Engineer: How does a binder cover a site where prolines, aliphatic side chains and a tryptophan lie among acids and amides? Burying nonpolar surface helps, but burying a polar group without a partner costs energy. That is the problem facing this nanobody, numbered sequentially along its chain, on a DUF1823 domain-containing protein from Cyanobacteriota.

The target sequence is MTDLPPLNADTIWAILNDTIDDTIANRLVCHYLGYDDKTVDPQWLEAYPDPPNFIESRPAVVKLTRSIPPENKQLLKEQLGFGGYKVDELVPRKTRRATMANWLLSYMQQNQIPL

The starting nanobody is QVQLVESGGGLVQAGGSLRLSCAASGNIDNVIRMGWYRQTPGSQRELVATIYGLNTNNAGNTNYVDSVKGRFTISGDNAKNTVYLQMSSLKPEDTAVYYCNLVSFNSGIYEFYDYWGQGTQVTVSS

Computed backbone of the complex, before any changes:
Amino acid sequence: MTDLPPLNADTIWAILNDTIDDTIANRLVCHYLGYDDKTVDPQWLEAYPDPPNFIESRPAVVKLTRSIPPENKQLLKEQLGFGGYKVDELVPRKTRRATMANWLLSYMQQNQIPL
Amino acid sequence: QVQLVESGGGLVQAGGSLRLSCAASGNIDNVIRMGWYRQTPGSQRELVATIYGLNTNNAGNTNYVDSVKGRFTISGDNAKNTVYLQMSSLKPEDTAVYYCNLVSFNSGIYEFYDYWGQGTQVTVSS
């Protein structure tokens, strides 16, 4: 029994489709950023000594977006075929969850974690 | 508990078409994906097609094994909790038992569960 869902394609889709809540999605990103085991990059700790809330903090999600390598900016579309949300779904919560999902995919690709 | 009931299998001539259906019932609140797998005697089950987001507003993201791309289409009807596999341009190599699969998420222990149907035989004669 784990405290977080496994990092795989099903989890990424669960984030995109709102089956995994904001708290668990945020804990996943912070876990893989290294906050849980104190391996997090000094640049992150300087800006956010405690794990940030990417759902509630636009500056935090902007930093997260900028940390995605340029070749990985579109992995949701390229790897999963996700075409984006409908116009009436485009609210900050949804777009920030999509950013978090794409960051997790980028992490998986960089660390050779299969989908 | 989730139960899956497949239908639509049978005998068909090469080049023909079949439509498989899989109705899901039970506790289906946290479905992540549904899909179709197939199996021939002496081999392991292989993925045929998946569809993500059934029972969500974002349903319709699909994946296919290369050998069926352009010939098979997976779709869902969220109102009926049913997934379909439209199979066209059937070949003898498509002969197999086709199994419906459903993956759900248990939020209490953060784990995914697989559920399987009993299978439906598809036989493609030359």

Analyst: The structures and binding effects here are computed, not measured, and may be mistaken. In the binder's CDR1, I32 lies against the target's D10, A14 and T19, and R33 forms a salt bridge with D10. In CDR2, Y52 hydrogen-bonds to D10 and rests on the target's W13. CDR3 sets F105, Y110 and F112 along the target's N-terminal stretch and nearby residues. Each variant is compared with the template, the best design so far, and replacements always refer to the binder.

Engineer: What happens with N57Y and F112V?

Analyst: The variant is predicted to bind much worse. N57 in CDR2 only grazes the target's K86 and E89, whereas F112 covers P6, D10 and T11. Valine may be too short for that surface, but there is no reliable pose, and the two effects cannot be separated.

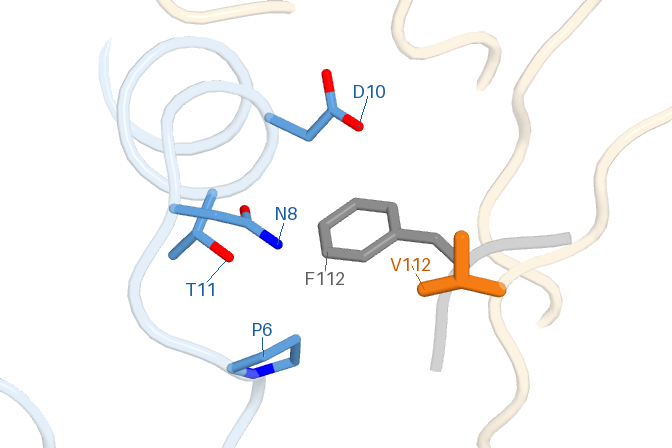
F112V, with the variant laid onto the earlier design's pose near target P6, D10 and T11, showing the old side chain in gray, the new in orange and target residues in blue. Each close-up shows one of several predicted models, with close polar atoms joined by dashes; only those that persist from model to model count as bonds in the text.

Engineer: And R33H with F112Y?

Analyst: The predicted effect is strongly negative, again without a dependable pose. Histidine is shorter than arginine and mostly uncharged, so it is a poorer partner for the target's D10. Tyrosine adds a hydroxyl to the ring covering P6, D10 and T11. Either could be responsible.

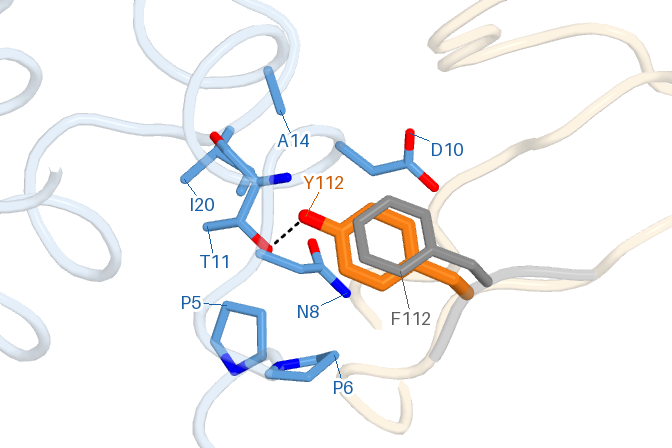
F112Y near target P6, D10 and T11.

Engineer: What does Y110G do?

Analyst: Predicted binding is about unchanged, and the template stays. Y110 lies across the target's D3, L4, P5 and I24, while glycine makes no lasting contact. This suggests that the ring contributes less than its footprint implies.

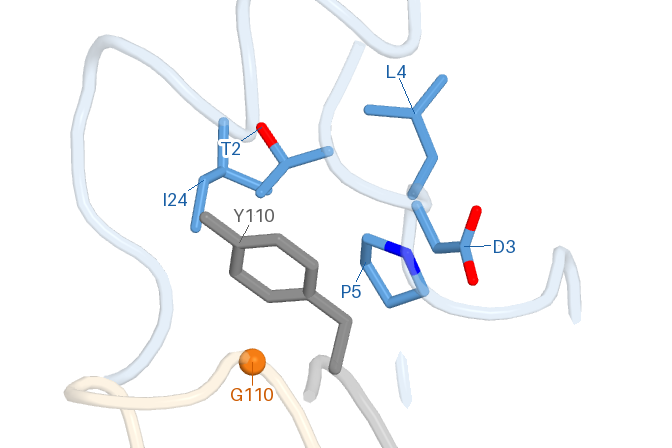
Y110G near target D3, L4, P5 and I24.

Engineer: How about N57T with F105Y?

Analyst: This pair is predicted to strengthen binding and enters the template. Where N57 only brushed the target, T57 hydrogen-bonds to E89. Y105 keeps the phenylalanine's contacts with T19 and I20, though not P5. Elsewhere, the binder's N30 meets T19 and its N58 meets F82, while R33 keeps its salt bridge but no longer nestles against D10. The new hydrogen bond may help, but neither replacement can take the credit alone.

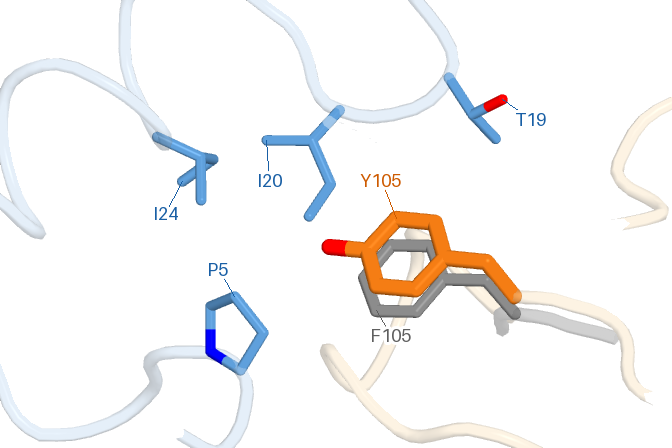
F105Y near target P5, T19 and I20.

Engineer: What follows from Y52T and Y110S?

Analyst: That variant is computed to be very unfavorable, and no trustworthy pose emerges. Threonine probably cannot span the target's D10 and W13 as Y52 does, and serine gives up the ring over D3, L4, P5 and I24. Since glycine is tolerated at 110 in the starting design, position 52 is the likelier cause, though this pair cannot prove it.

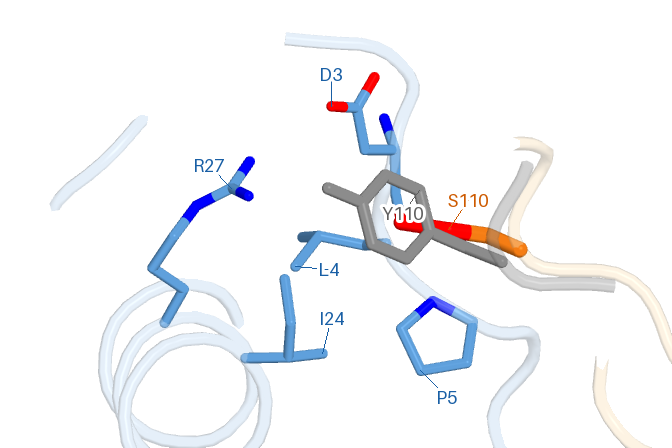
Y110S near target D3, L4, P5 and I24.

Engineer: And Y110W?

Analyst: It is predicted to bind far worse. Tryptophan touches the same target residues as tyrosine: D3, L4, P5 and I24. However, the binder's N30 and I32 lose T19, and its framework residue N61 loses a hydrogen bond to the backbone of G81. The larger ring may shift how the whole nanobody sits.

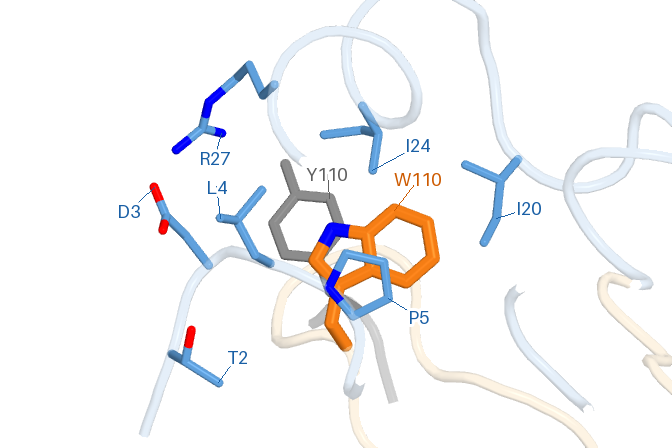
Y110W near target D3, L4, P5 and I24.

Engineer: What about I32F together with Y52F?

Analyst: The predicted effect is heavily negative, with no credible pose to inspect. Phenylalanine at 32 may crowd the space that isoleucine occupies by the target's D10, A14 and T19. At 52, it lacks the hydroxyl that bonds to D10. Both could contribute.

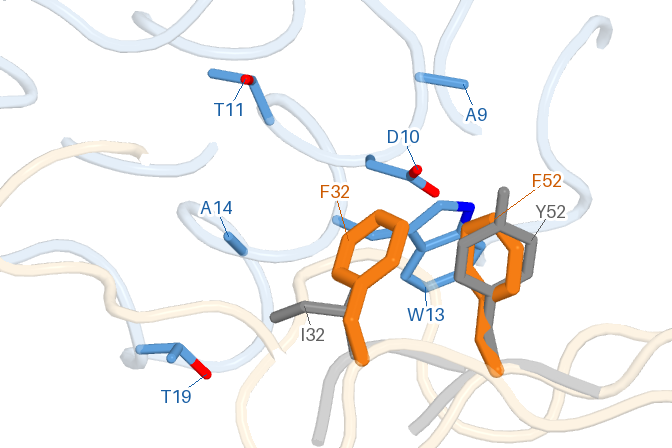
I32F and Y52F, with the variant laid onto the earlier design's pose near target D10, W13, A14 and T19.

Engineer: And Y52F alone?

Analyst: It is predicted to weaken binding. The ring still rests on the target's W13, but the hydrogen bond to D10 is gone. Only the hydroxyl differs, which points to that bond as useful: a carboxylate partly shielded from water benefits from a donor.

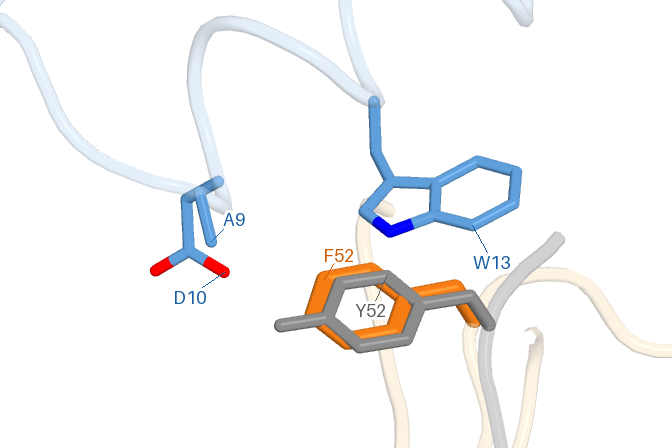
Y52F near target A9, D10 and W13.

Engineer: How does Y52M fare with T56Q?

Analyst: The variant is predicted to bind worse. Methionine keeps the contact with the target's W13 but cannot replace the hydrogen bond to D10. Position 56 in CDR2 touches N17 as either threonine or glutamine. The result fits the phenylalanine case, although T56Q may play a part.

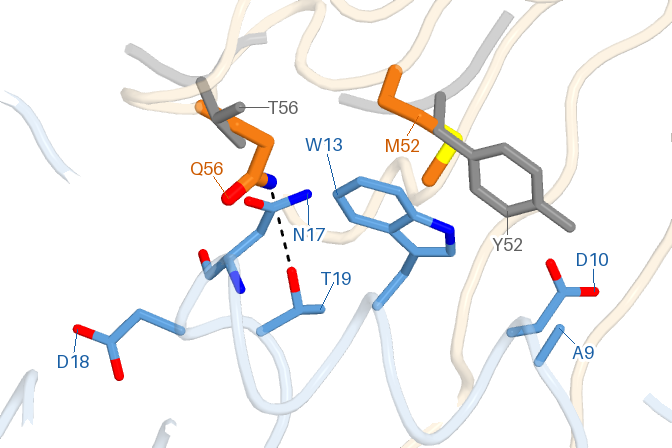
Y52M and T56Q near target D10, W13 and N17.

Engineer: What does I109N do?

Analyst: The predicted effect is positive, so N109 joins the template. Although I109 in CDR3 touches the target's M1 in the starting design, it has no stable contact by this stage. Asparagine only skims T2, while the binder's Y105 gains contact with P5. A polar side chain may suit an exposed position or let the loop settle differently, but the contacts offer little explanation.

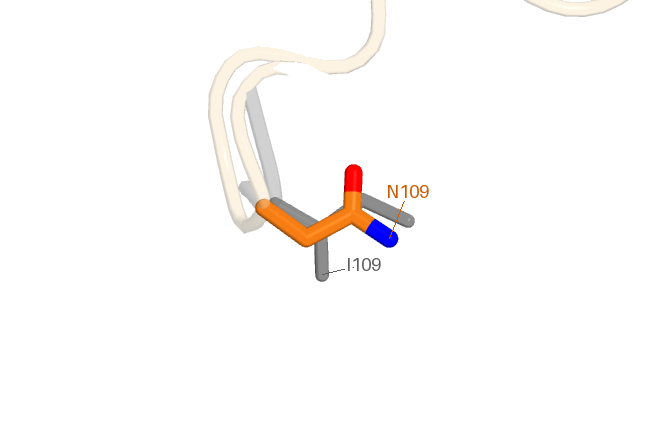
I109N, with no target residue close enough to be drawn.

Engineer: And R33S with Y105F?

Analyst: Together they are predicted to weaken binding sharply, leaving the pose uncertain. Serine cannot form arginine's salt bridge with the target's D10, and phenylalanine removes the hydroxyl from the ring over P5, T19 and I20. The starting design docks with F105, so the lost charge is the stronger suspect, though it is not isolated.

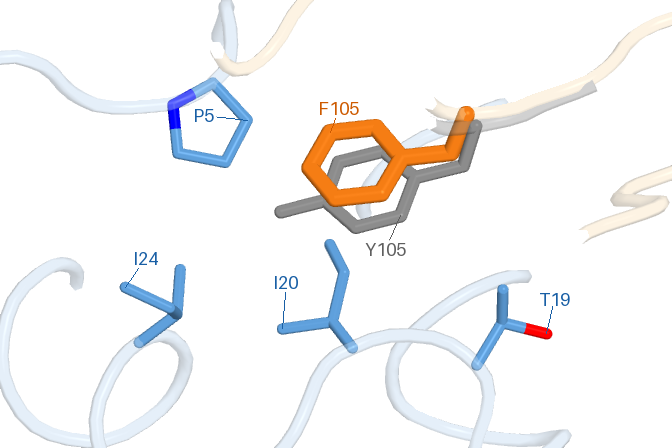
Y105F near target P5, T19 and I20.

Engineer: What does Y110W do now that N109 is beside it?

Analyst: It is again computed to be highly unfavorable. Tryptophan keeps the tyrosine's contacts, reaches the target's I20 and hydrogen-bonds to the backbone of D3, and the binder's Y105 gains a bond to the backbone of T19. Yet in CDR1, N30 loses T19, and I32 loses both A14 and T19. Local gains seem to come at the cost of the overall fit.

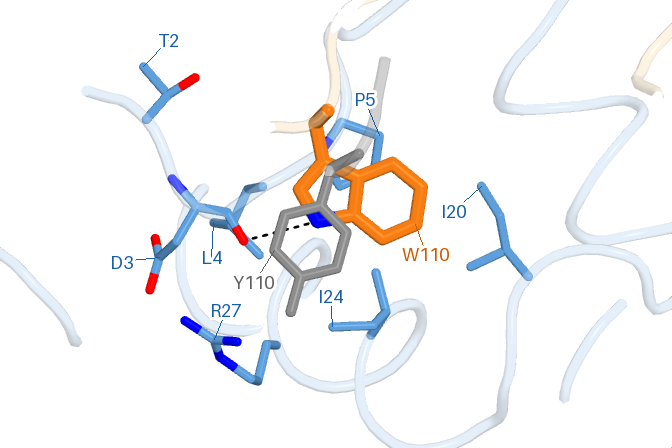
Y110W near target D3, L4, P5, I20 and I24.

Engineer: And Y52F in this template?

Analyst: Here it is predicted to bind much worse. Contact with the target's W13 survives and the bond to D10 disappears, as before, but the binder's N61 also loses its bond to the backbone of G81. The hydroxyl may help position the surrounding residues as well.

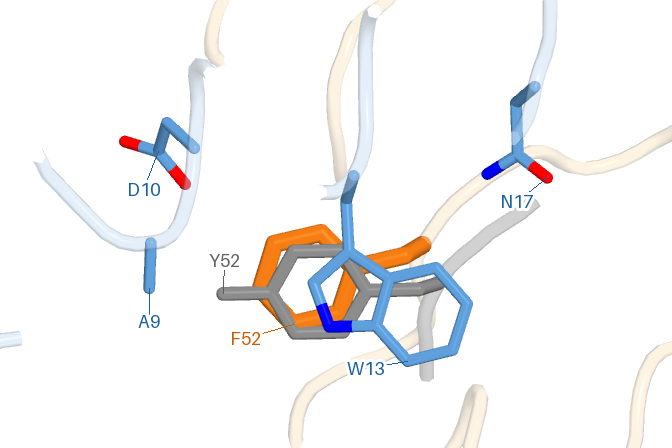
Y52F near target D10, W13 and N17.

Engineer: What about I32V?

Analyst: It is computed to be favorable and is carried into the template. Valine, one carbon smaller, keeps contact with the target's D10 but gives up A14 and T19. The binder's T57 also loses its bond to E89, and its N58 loses both a bond to N17 and contact with F82. These losses do not explain the gain, though a smaller side chain might relieve crowding.

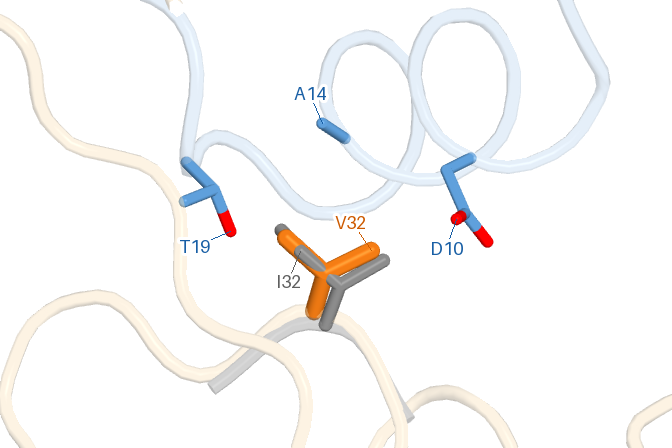
I32V near target D10, A14 and T19.

Engineer: And Y105N?

Analyst: The predicted effect is strongly negative. Asparagine hydrogen-bonds to the backbone of the target's T19 but gives up the ring's coverage of P5, T19 and I20. The binder's N30 also loses T19, and its F112 loses P6. A hydrogen bond apparently cannot make up for a broad ring on this largely nonpolar patch.

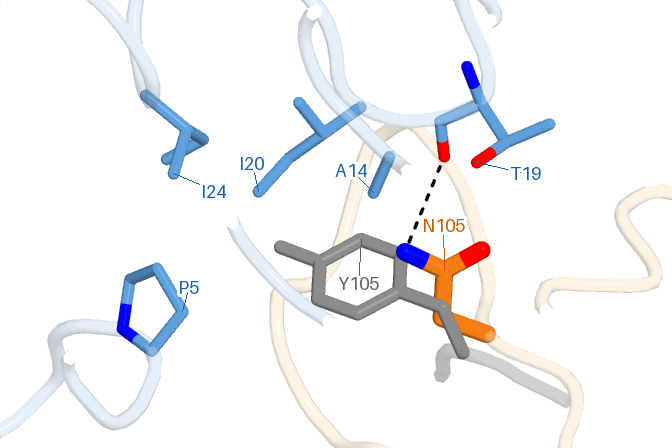
Y105N near target P5, T19 and I20.

Engineer: Which design comes out best overall?

Analyst: The one carrying I32V, N57T, F105Y and I109N. It is predicted to bind far better than the starting nanobody, with a confidently modelled interface.

Its sequence is QVQLVESGGGLVQAGGSLRLSCAASGNIDNVVRMGWYRQTPGSQRELVATIYGLNTTNAGNTNYVDSVKGRFTISGDNAKNTVYLQMSSLKPEDTAVYYCNLVSYNSGNYEFYDYWGQGTQVTVSS

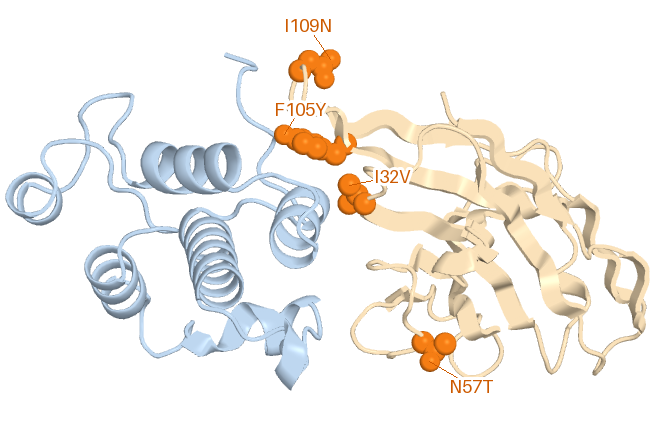
The whole final complex, with the target pale blue, the binder pale orange and side chains that differ from the start as orange spheres.

Engineer: So what does this target want from a binder?

Analyst: The predictions favor an interface built around the target's D10. The binder's Y52 has the clearest support, offering a hydroxyl to D10 and a ring to W13. R33 supplies a positive charge, and F112 covers P6, D10 and T11. Both look worth keeping, although they are only ever replaced alongside other residues. Position 105 favors an aromatic ring over P5, T19 and I20, and position 32 a compact aliphatic side chain beside D10. The binder's N30 and N61 complete the interface at T19 and W13.

At the edges, the predictions favor asparagine over isoleucine at 109, while the separate value of T57 remains uncertain. Position 110 accepts tyrosine or, in the starting design, glycine. They argue against tryptophan at 110, against trading the ring at 105 for a small amide, and against removing the polar partners of D10. Extra contacts alone are a poor guide, because a side chain that touches more of this target can still worsen the predicted fit of the whole binder.